# Substitutions in a nanobody against a Helicobacter DUF177 protein

The surface covered by the nanobody was mostly one face of a helix, where hydrophobic side chains alternate with serines and acidic residues, together with nearby strands and loops. It belongs to the target, a DUF177 domain-containing protein from Helicobacter, whose sequence here may represent a single domain. Every structure and binding outcome below was computed, and none came from experiment.

Target sequence: MRIEFRKITEKPKQIHLIYDNKQSEIMLENEYIELQGEIMRQDSKLVIFRGSIKGNLELICSLSGNEFDAKIDESLVLYFSDGIWESQSQSKAINSLDVIEFFDGFIDFDFVLTSELESIRLDYNIKE

Starting nanobody: QVQLQESGGGLVQAGGSLRLSCAASGRTSSIVIMGWFRQAPGKEREFVAAIRWIRNITNYADSVKGRFTISRDNAKNTVYLQMNSLKPEDTAVYYCAAIDPSVGRGKWVYWGQGTQVTVSS

In silico complex, binder last:
């Protein structure tokens, strides 16, 4: 799913994306991630998403080798920049490492969700 | 193909500091996580630290929390490991690694050749 920066306005719009085996080869048949929330423009370059990420991931315990399901249900706030985000022009609550930059005029939600998925897998594998 | 090149290893006294660097080159656009592992002689490779490429989310092994800091410089495609308060137990070969889900989901699929860190008493 790709969303054009210039079509995002200051009026909040609803986002509901489901990412599962039909959407990606890296997903197992019983896995899914649901992204639901609002997206809106904060300034000429900055867009914010506020919502939640929910789903089910099948993980493998690194100690036992056993498969198990992990339920995901968390709040999510994402910041997107159309091009380079410079800290001098941002609000004091946002630092440059928290802003996801895109350079082709689109937000690539497949890449964002894939990154979230692998981060979740890493957190679980390291702790287990 | 992606290539990972470590640098910054060496000999340091206990209590000292060292900064490792890992430069990524090639087709890096699908990398989502980079991190560090280490392997002491006669031991299995163990996780040290990881950083998510597009957000400021970090993970650390318990043995290094509070002493090591992972960071990144996106402009240089480089990840750093700042190691402070070094102990003889930190002596190991340190490997840079990367997760690329397009090559293998949930797997560290790219590895550097390693850099030696030796902490003397």
């Amino acid at each position: 799913m790709r969303i054009e920066f210039r079509k995002i306005t200051e009026k909040p719009k609803q986002i509901h994306l489901i990412y599962d085996n039909k959407q990606s080869e890296i997903m197992l048949e019983n896995e899914y991630i649901e992204l639901q929330g609002e997206i809106m423009r904060q300034d000429s370059k900055l867009v914010i998403f506020r919502g939640s990420i929910k789903g089910n991931l099948e993980l493998i315990c690194s100690l036992s080798g056993n498969e198990f399901d992990a339920k995901i249900d968390e709040s999510l706030v994402l910041y997107f920049s159309d091009g380079i985000w410079e800290s001098q022009s941002q609000s004091k609550a946002i630092n440059s490492l928290d802003v996801i930059e895109f350079f082709d005029g689109f937000i690539d939600f497949d890449f964002v969700l894939t990154s979230e998925l692998e981060s979740i897998r890493l957190d679980y594998n390291i702790k287990e | 193909q992606v290539q990972l090149q470590e640098s910054g290893g060496g000999l340091v006294q206990a209590g000292g500091s060292l900064r490792l660097s890992c430069a990524a080159s090639g087709r890096t656009s699908s990398i989502v996580i980079m991190g560090w592992f280490r392997q002491a002689p006669g031991k299995e490779r163990e996780f040290v630290a990881a950083i998510r490429w597009i957000r400021n989310i970090t993970n650390y092994a318990d043995s290094v929390k509070g002493r090591f800091t992972i960071s990144r410089d996106n402009a240089k495609n480089t990840v750093y490991l700042q190691m402070n308060s070094l102990k003889p137990e930190d002596t190991a070969v340190y490997y840079c690694a990367a997760i690329d889900p397009s090559v293998g989901r949930g797997k560290w699929v790219y590895w550097g050749q390693g850099t030696q860190v030796t902490v003397s008493s």

Residues are numbered sequentially along each chain, without an antibody numbering scheme. In the starting model, the binder's CDR1 lay against target F111, S115, E118 and L122. CDR2 stretched from target L78 and I100 along the helix to I126, while CDR3 met target E118 and the loop around L28. Each trial made one substitution in the parent, meaning the best design up to that point.

## Trial 1: R55K

R55K, in CDR2, was predicted to diminish binding. The arginine had rested against target L78 and I100 and formed a salt bridge with E116, whereas the lysine variant could not be placed reliably on the target. Positive charge alone thus seemed insufficient, perhaps because lysine lacks arginine's reach and broad guanidinium group. R55 stayed.

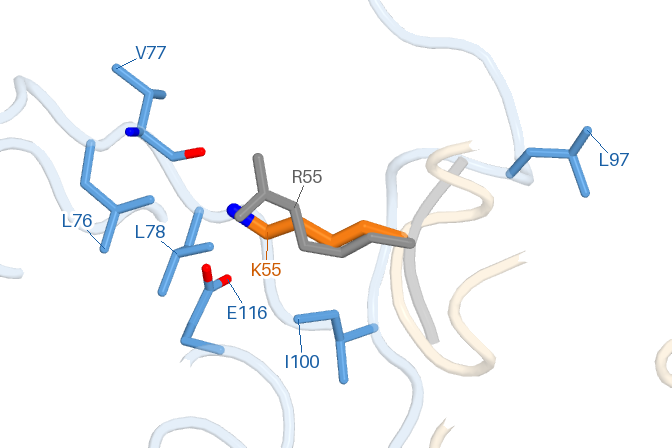
R55K, laid onto the parent's pose, near target L78, I100 and E116, with the old side chain gray, the new one orange and target residues blue. Throughout, dashed lines are the polar contacts of just the one model drawn; some don't hold up in repeat predictions, and the text doesn't count them.

## Trial 2: V32I

Lengthening a CDR1 side chain with V32I was predicted to diminish binding. Valine had nestled among target F111, S115 and E118, and with isoleucine the model found no dependable binding arrangement. The space against the helix may have been too tight for another carbon, and the parent kept valine.

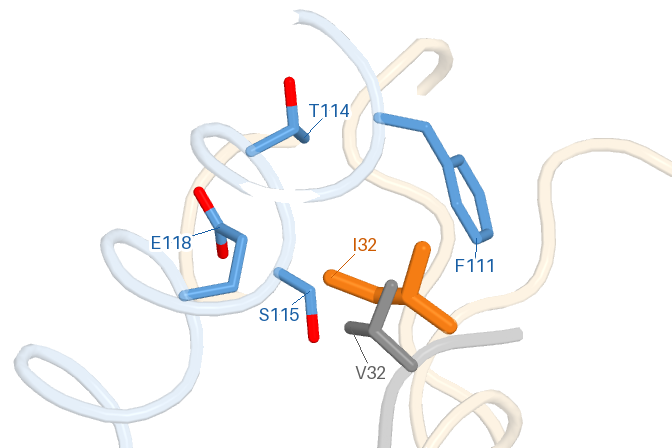
V32I beside target F111, T114, S115 and E118.

## Trial 3: N56S

The CDR2 substitution N56S was predicted to boost binding. Asparagine had only grazed target D98, but serine hydrogen-bonded to it through both backbone and side chain. A short hydroxyl side chain plausibly suited this close approach to an acidic loop residue. Elsewhere, binder R105 gained contact with target R121, and binder R55 lost contact with target I100. This variant became the parent.

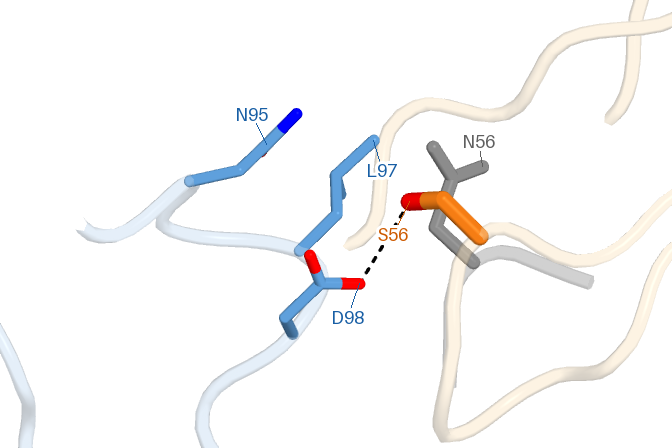
N56S with target N95, L97 and D98.

## Trial 4: R52T

R52T, also in CDR2, was predicted to boost binding and was carried forward. In the parent, arginine had a hydrogen bond to target S119 and a salt bridge with D123, while threonine simply lay against S119. Binder R55 gained packing with target E116, but binder S56 lost its hydrogen bonds to target D98. With polar bonds lost, the contacts did not readily explain the gain. One possibility is that a shorter side chain let the loop settle more comfortably on the helix.

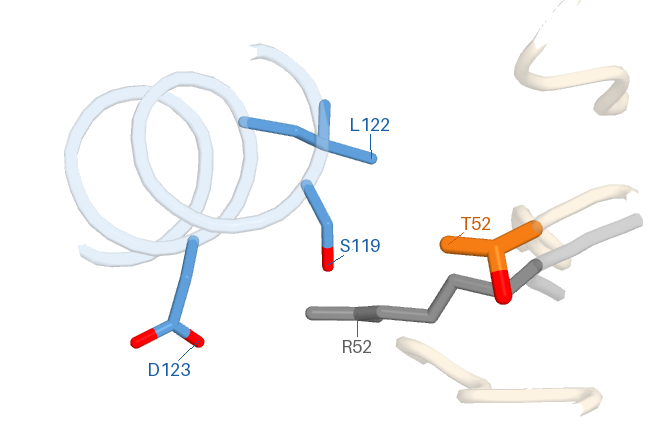
R52T next to target S119, L122 and D123.

## Trial 5: I57R

With I57R in CDR2, predicted binding was essentially unchanged. Isoleucine had brushed target S119, and arginine formed salt bridges with E116 and D123. The cost of desolvating these charges and ordering a flexible side chain may have offset their attraction. The parent retained I57.

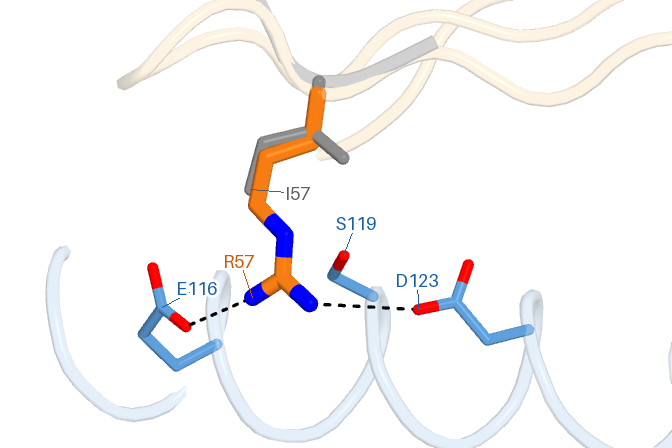
I57R with target E116, S119 and D123.

## Trial 6: T52V

Replacing a hydroxyl with a methyl group, T52V was predicted to boost binding. Threonine had sat against target S119, whereas valine made only light contact with S115 and S119. Around it, binder R55 regained target I100 and binder S56 recovered both hydrogen bonds to target D98, although binder R72 lost one to the backbone of target L97. The benefit may therefore have come from how a small nonpolar residue seated the rest of CDR2. V52 entered the parent.

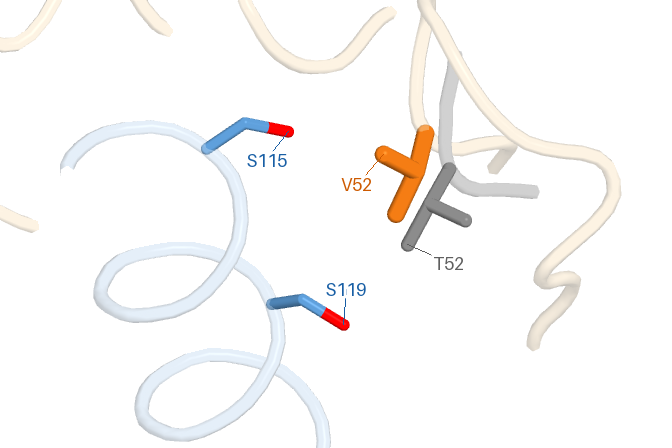
T52V facing target S115 and S119.

## Trial 7: I99P

I99P, at the start of CDR3, was predicted to diminish binding sharply and was discarded. Isoleucine had leaned on target E118, and the proline variant yielded no trustworthy model of the complex. Proline removes a backbone NH and restricts the chain's angles, so it may have distorted the base of the loop.

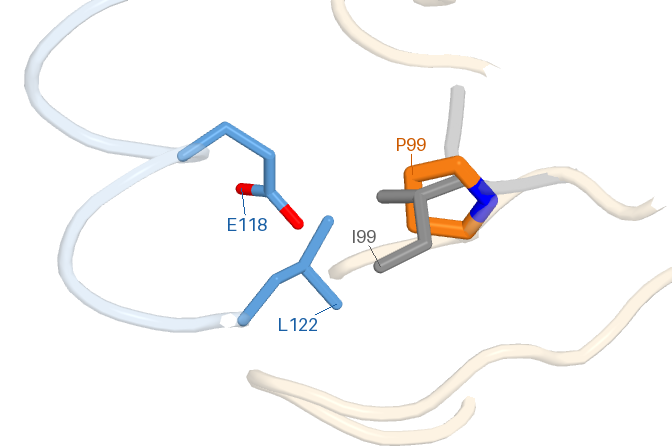
I99P near target E118 and L122.

## Trial 8: W108F

The CDR3 substitution W108F was predicted to leave binding about the same. Both aromatic rings lay against target L122, suggesting that the smaller one was enough for this hydrophobic contact. The parent kept tryptophan.

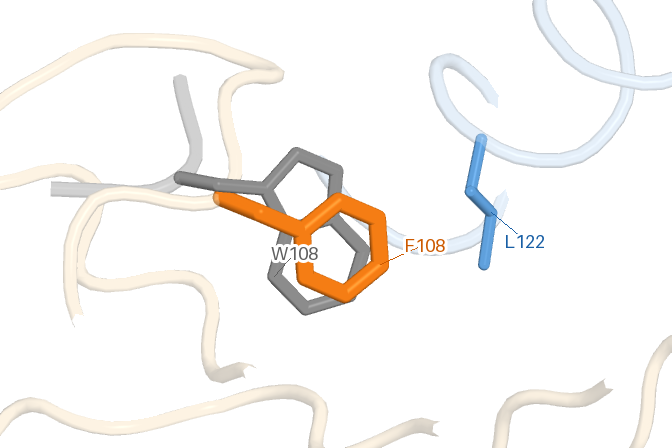
W108F beside target L122.

## Trial 9: G106V

Adding a branched side chain to CDR3 through G106V was predicted to diminish binding. Glycine had made a backbone hydrogen bond to target E118, while valine kept no consistent contact with the target. Its bulk or its narrower backbone preferences probably hindered the loop's approach to the helix. G106 was retained.

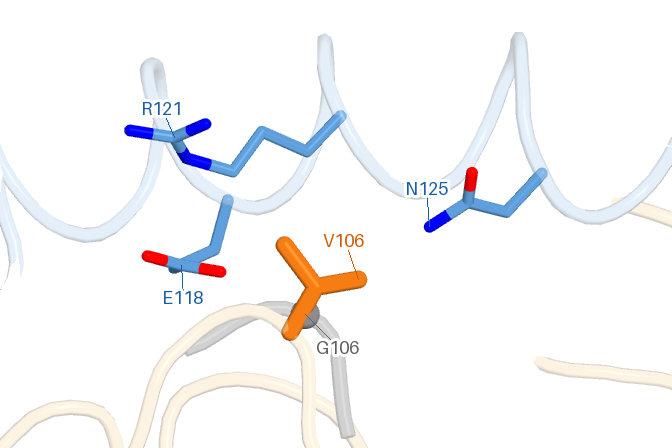
G106V with target E118, R121 and N125.

## Trial 10: V52K

V52K was predicted to diminish binding by a large margin. Valine had only skimmed target S115 and S119, whereas lysine pressed against S119 and hydrogen-bonded to it. Binder R55, however, lost contact with target I100. Together with the earlier arginine, this suggested that long, positively charged side chains fit poorly here even when they find a bonding partner. Valine stayed.

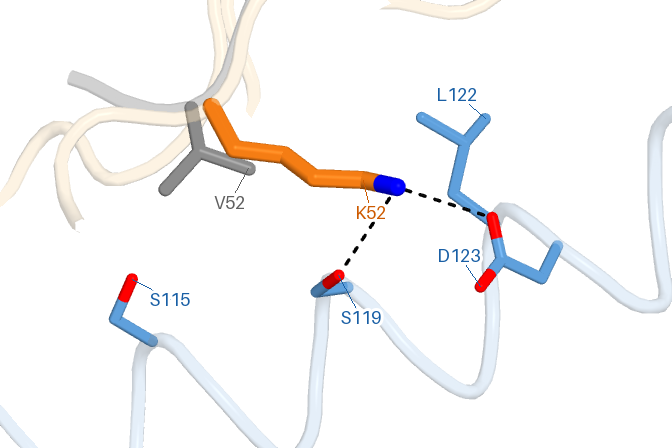
V52K among target S115, S119, L122 and D123.

## Trial 11: G106S

G106S made little difference to predicted binding. Serine preserved glycine's backbone hydrogen bond to target E118 and added another through its hydroxyl. Binder R105 also gained a hydrogen bond to the backbone of target E58 and contact with R121. The position apparently tolerated a small polar side chain, but the extra contacts brought no clear advantage, and the parent was unchanged.

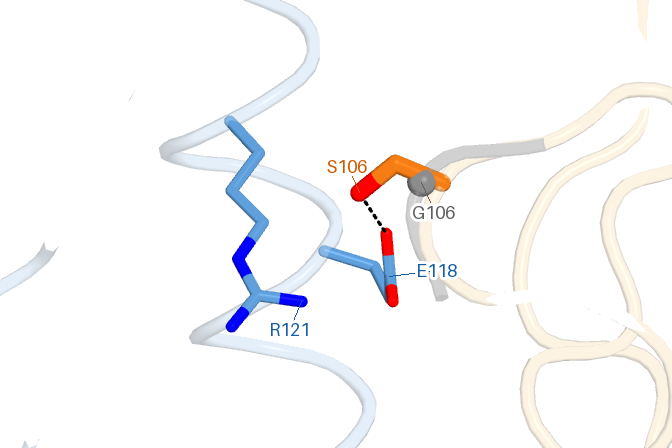
G106S near target E118 and R121.

## Trial 12: P101A

In CDR3, P101A was predicted to boost binding and gave the next parent. Proline had rested on target T114 and E118, whereas alanine met the hydrophobic F111. Binder R105 gained a backbone hydrogen bond to target E118, while binder W108 lost contact with target L122. Removing the proline ring may have freed the loop to adopt a better fit along the helix.

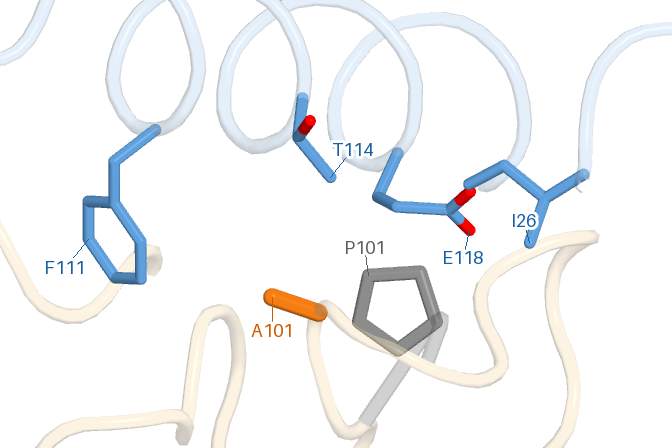
P101A with target I26, F111, T114 and E118.

## Trial 13: I54L

Swapping isomers in CDR2 with I54L was predicted to have no appreciable effect on binding. Both residues contacted target I100, F111, V112 and S115. This largely hydrophobic patch seemed to accept either branching pattern, and I54 remained.

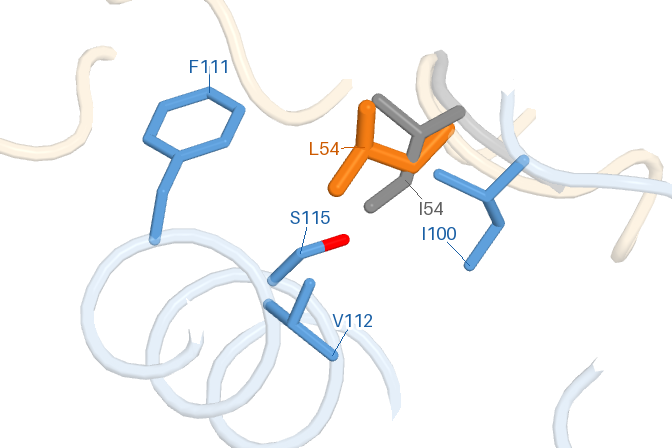
I54L against target I100, F111, V112 and S115.

## Trial 14: S102A

Predicted binding held steady with S102A in CDR3. Serine and alanine each made only glancing contact with target I26, so the hydroxyl appeared to contribute little. The substitution was not adopted.

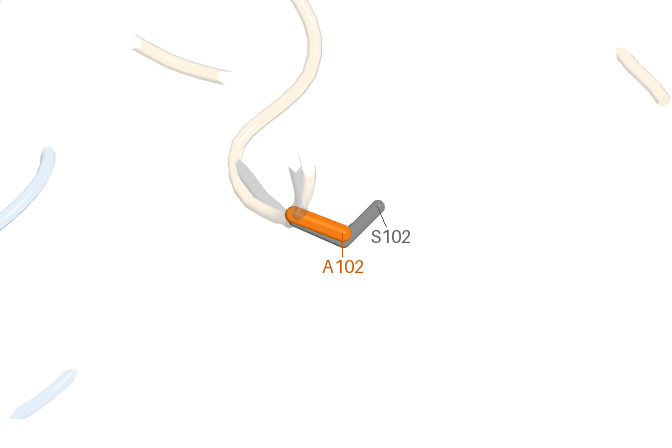
S102A, with no target residue close enough to be drawn.

## Trial 15: I57L

I57L was likewise predicted to leave binding much as it was. Leucine brushed target D98 and E116 as well as S119, which isoleucine had already grazed, and binder R55 gained contact with target D98. Like the arginine trial, this pointed to a permissive position. The parent kept I57.

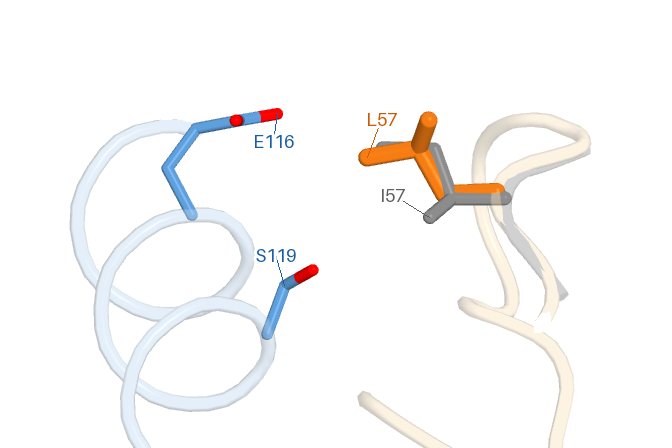
I57L near target E116 and S119.

## Trial 16: N59H

For N59H in CDR2, predicted binding stayed level with the parent's. Asparagine had lain against target L122 and I126 and hydrogen-bonded to D123. Histidine kept these interactions, added a hydrogen bond to S119 and packed more widely, while binder W108 regained target L122. The contacts did not explain why this brought no gain. N59 stayed.

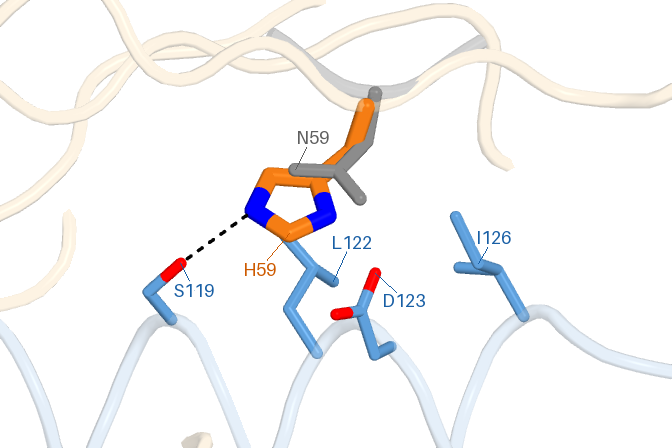
N59H with target S119, L122, D123 and I126.

## The final design

The best design came from trial 12 and carried R52V+N56S+P101A relative to the start, with position 52 having passed through threonine. It was predicted to bind far better than the starting nanobody, and its interface was modelled with confidence.

Final nanobody: QVQLQESGGGLVQAGGSLRLSCAASGRTSSIVIMGWFRQAPGKEREFVAAIVWIRSITNYADSVKGRFTISRDNAKNTVYLQMNSLKPEDTAVYYCAAIDASVGRGKWVYWGQGTQVTVSS

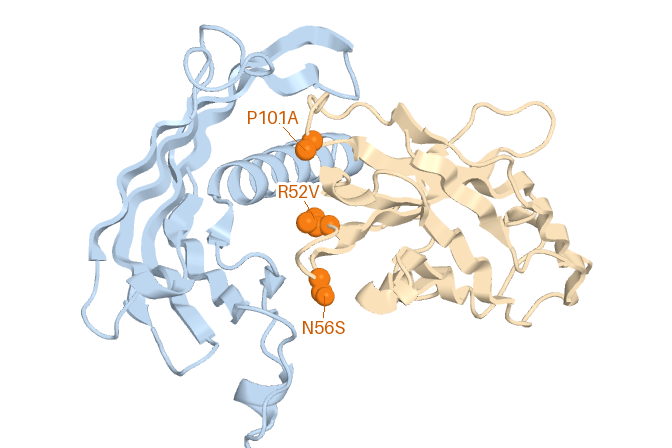
The whole final complex, with the target pale blue, the binder pale orange and the side chains that differ from the start shown as orange spheres.

## What the target wants from a binder

The predictions favored a close, largely nonpolar fit along the target helix. Around target F111, they favored valine at binder position 32, alanine at 101 and either isoleucine or leucine at 54. Opposite target S119, position 52 did best with a compact valine. Binder I33 and framework F47 covered target L122 and I126 between them, although neither was varied.

The favored polar contacts were specific: arginine at binder 55 pairing with target E116, serine at 56 meeting target D98, and glycine or serine at 106 allowing a backbone hydrogen bond to target E118, beside binder I99. Asparagine or histidine at binder 59 served target D123 about equally. Binder R105, also untested, bridged to target E31 and bonded to E118 despite the nearby like charge of R121. Binder positions 57, 102 and 108 tolerated the alternatives tried.

The predictions disfavored long cationic residues at 52, lysine at 55, isoleucine at 32, valine at 106 and proline at 99 or 101. Extra salt bridges and hydrogen bonds often brought no predicted gain, whereas substitutions toward smaller side chains at 52, 56 and 101 did.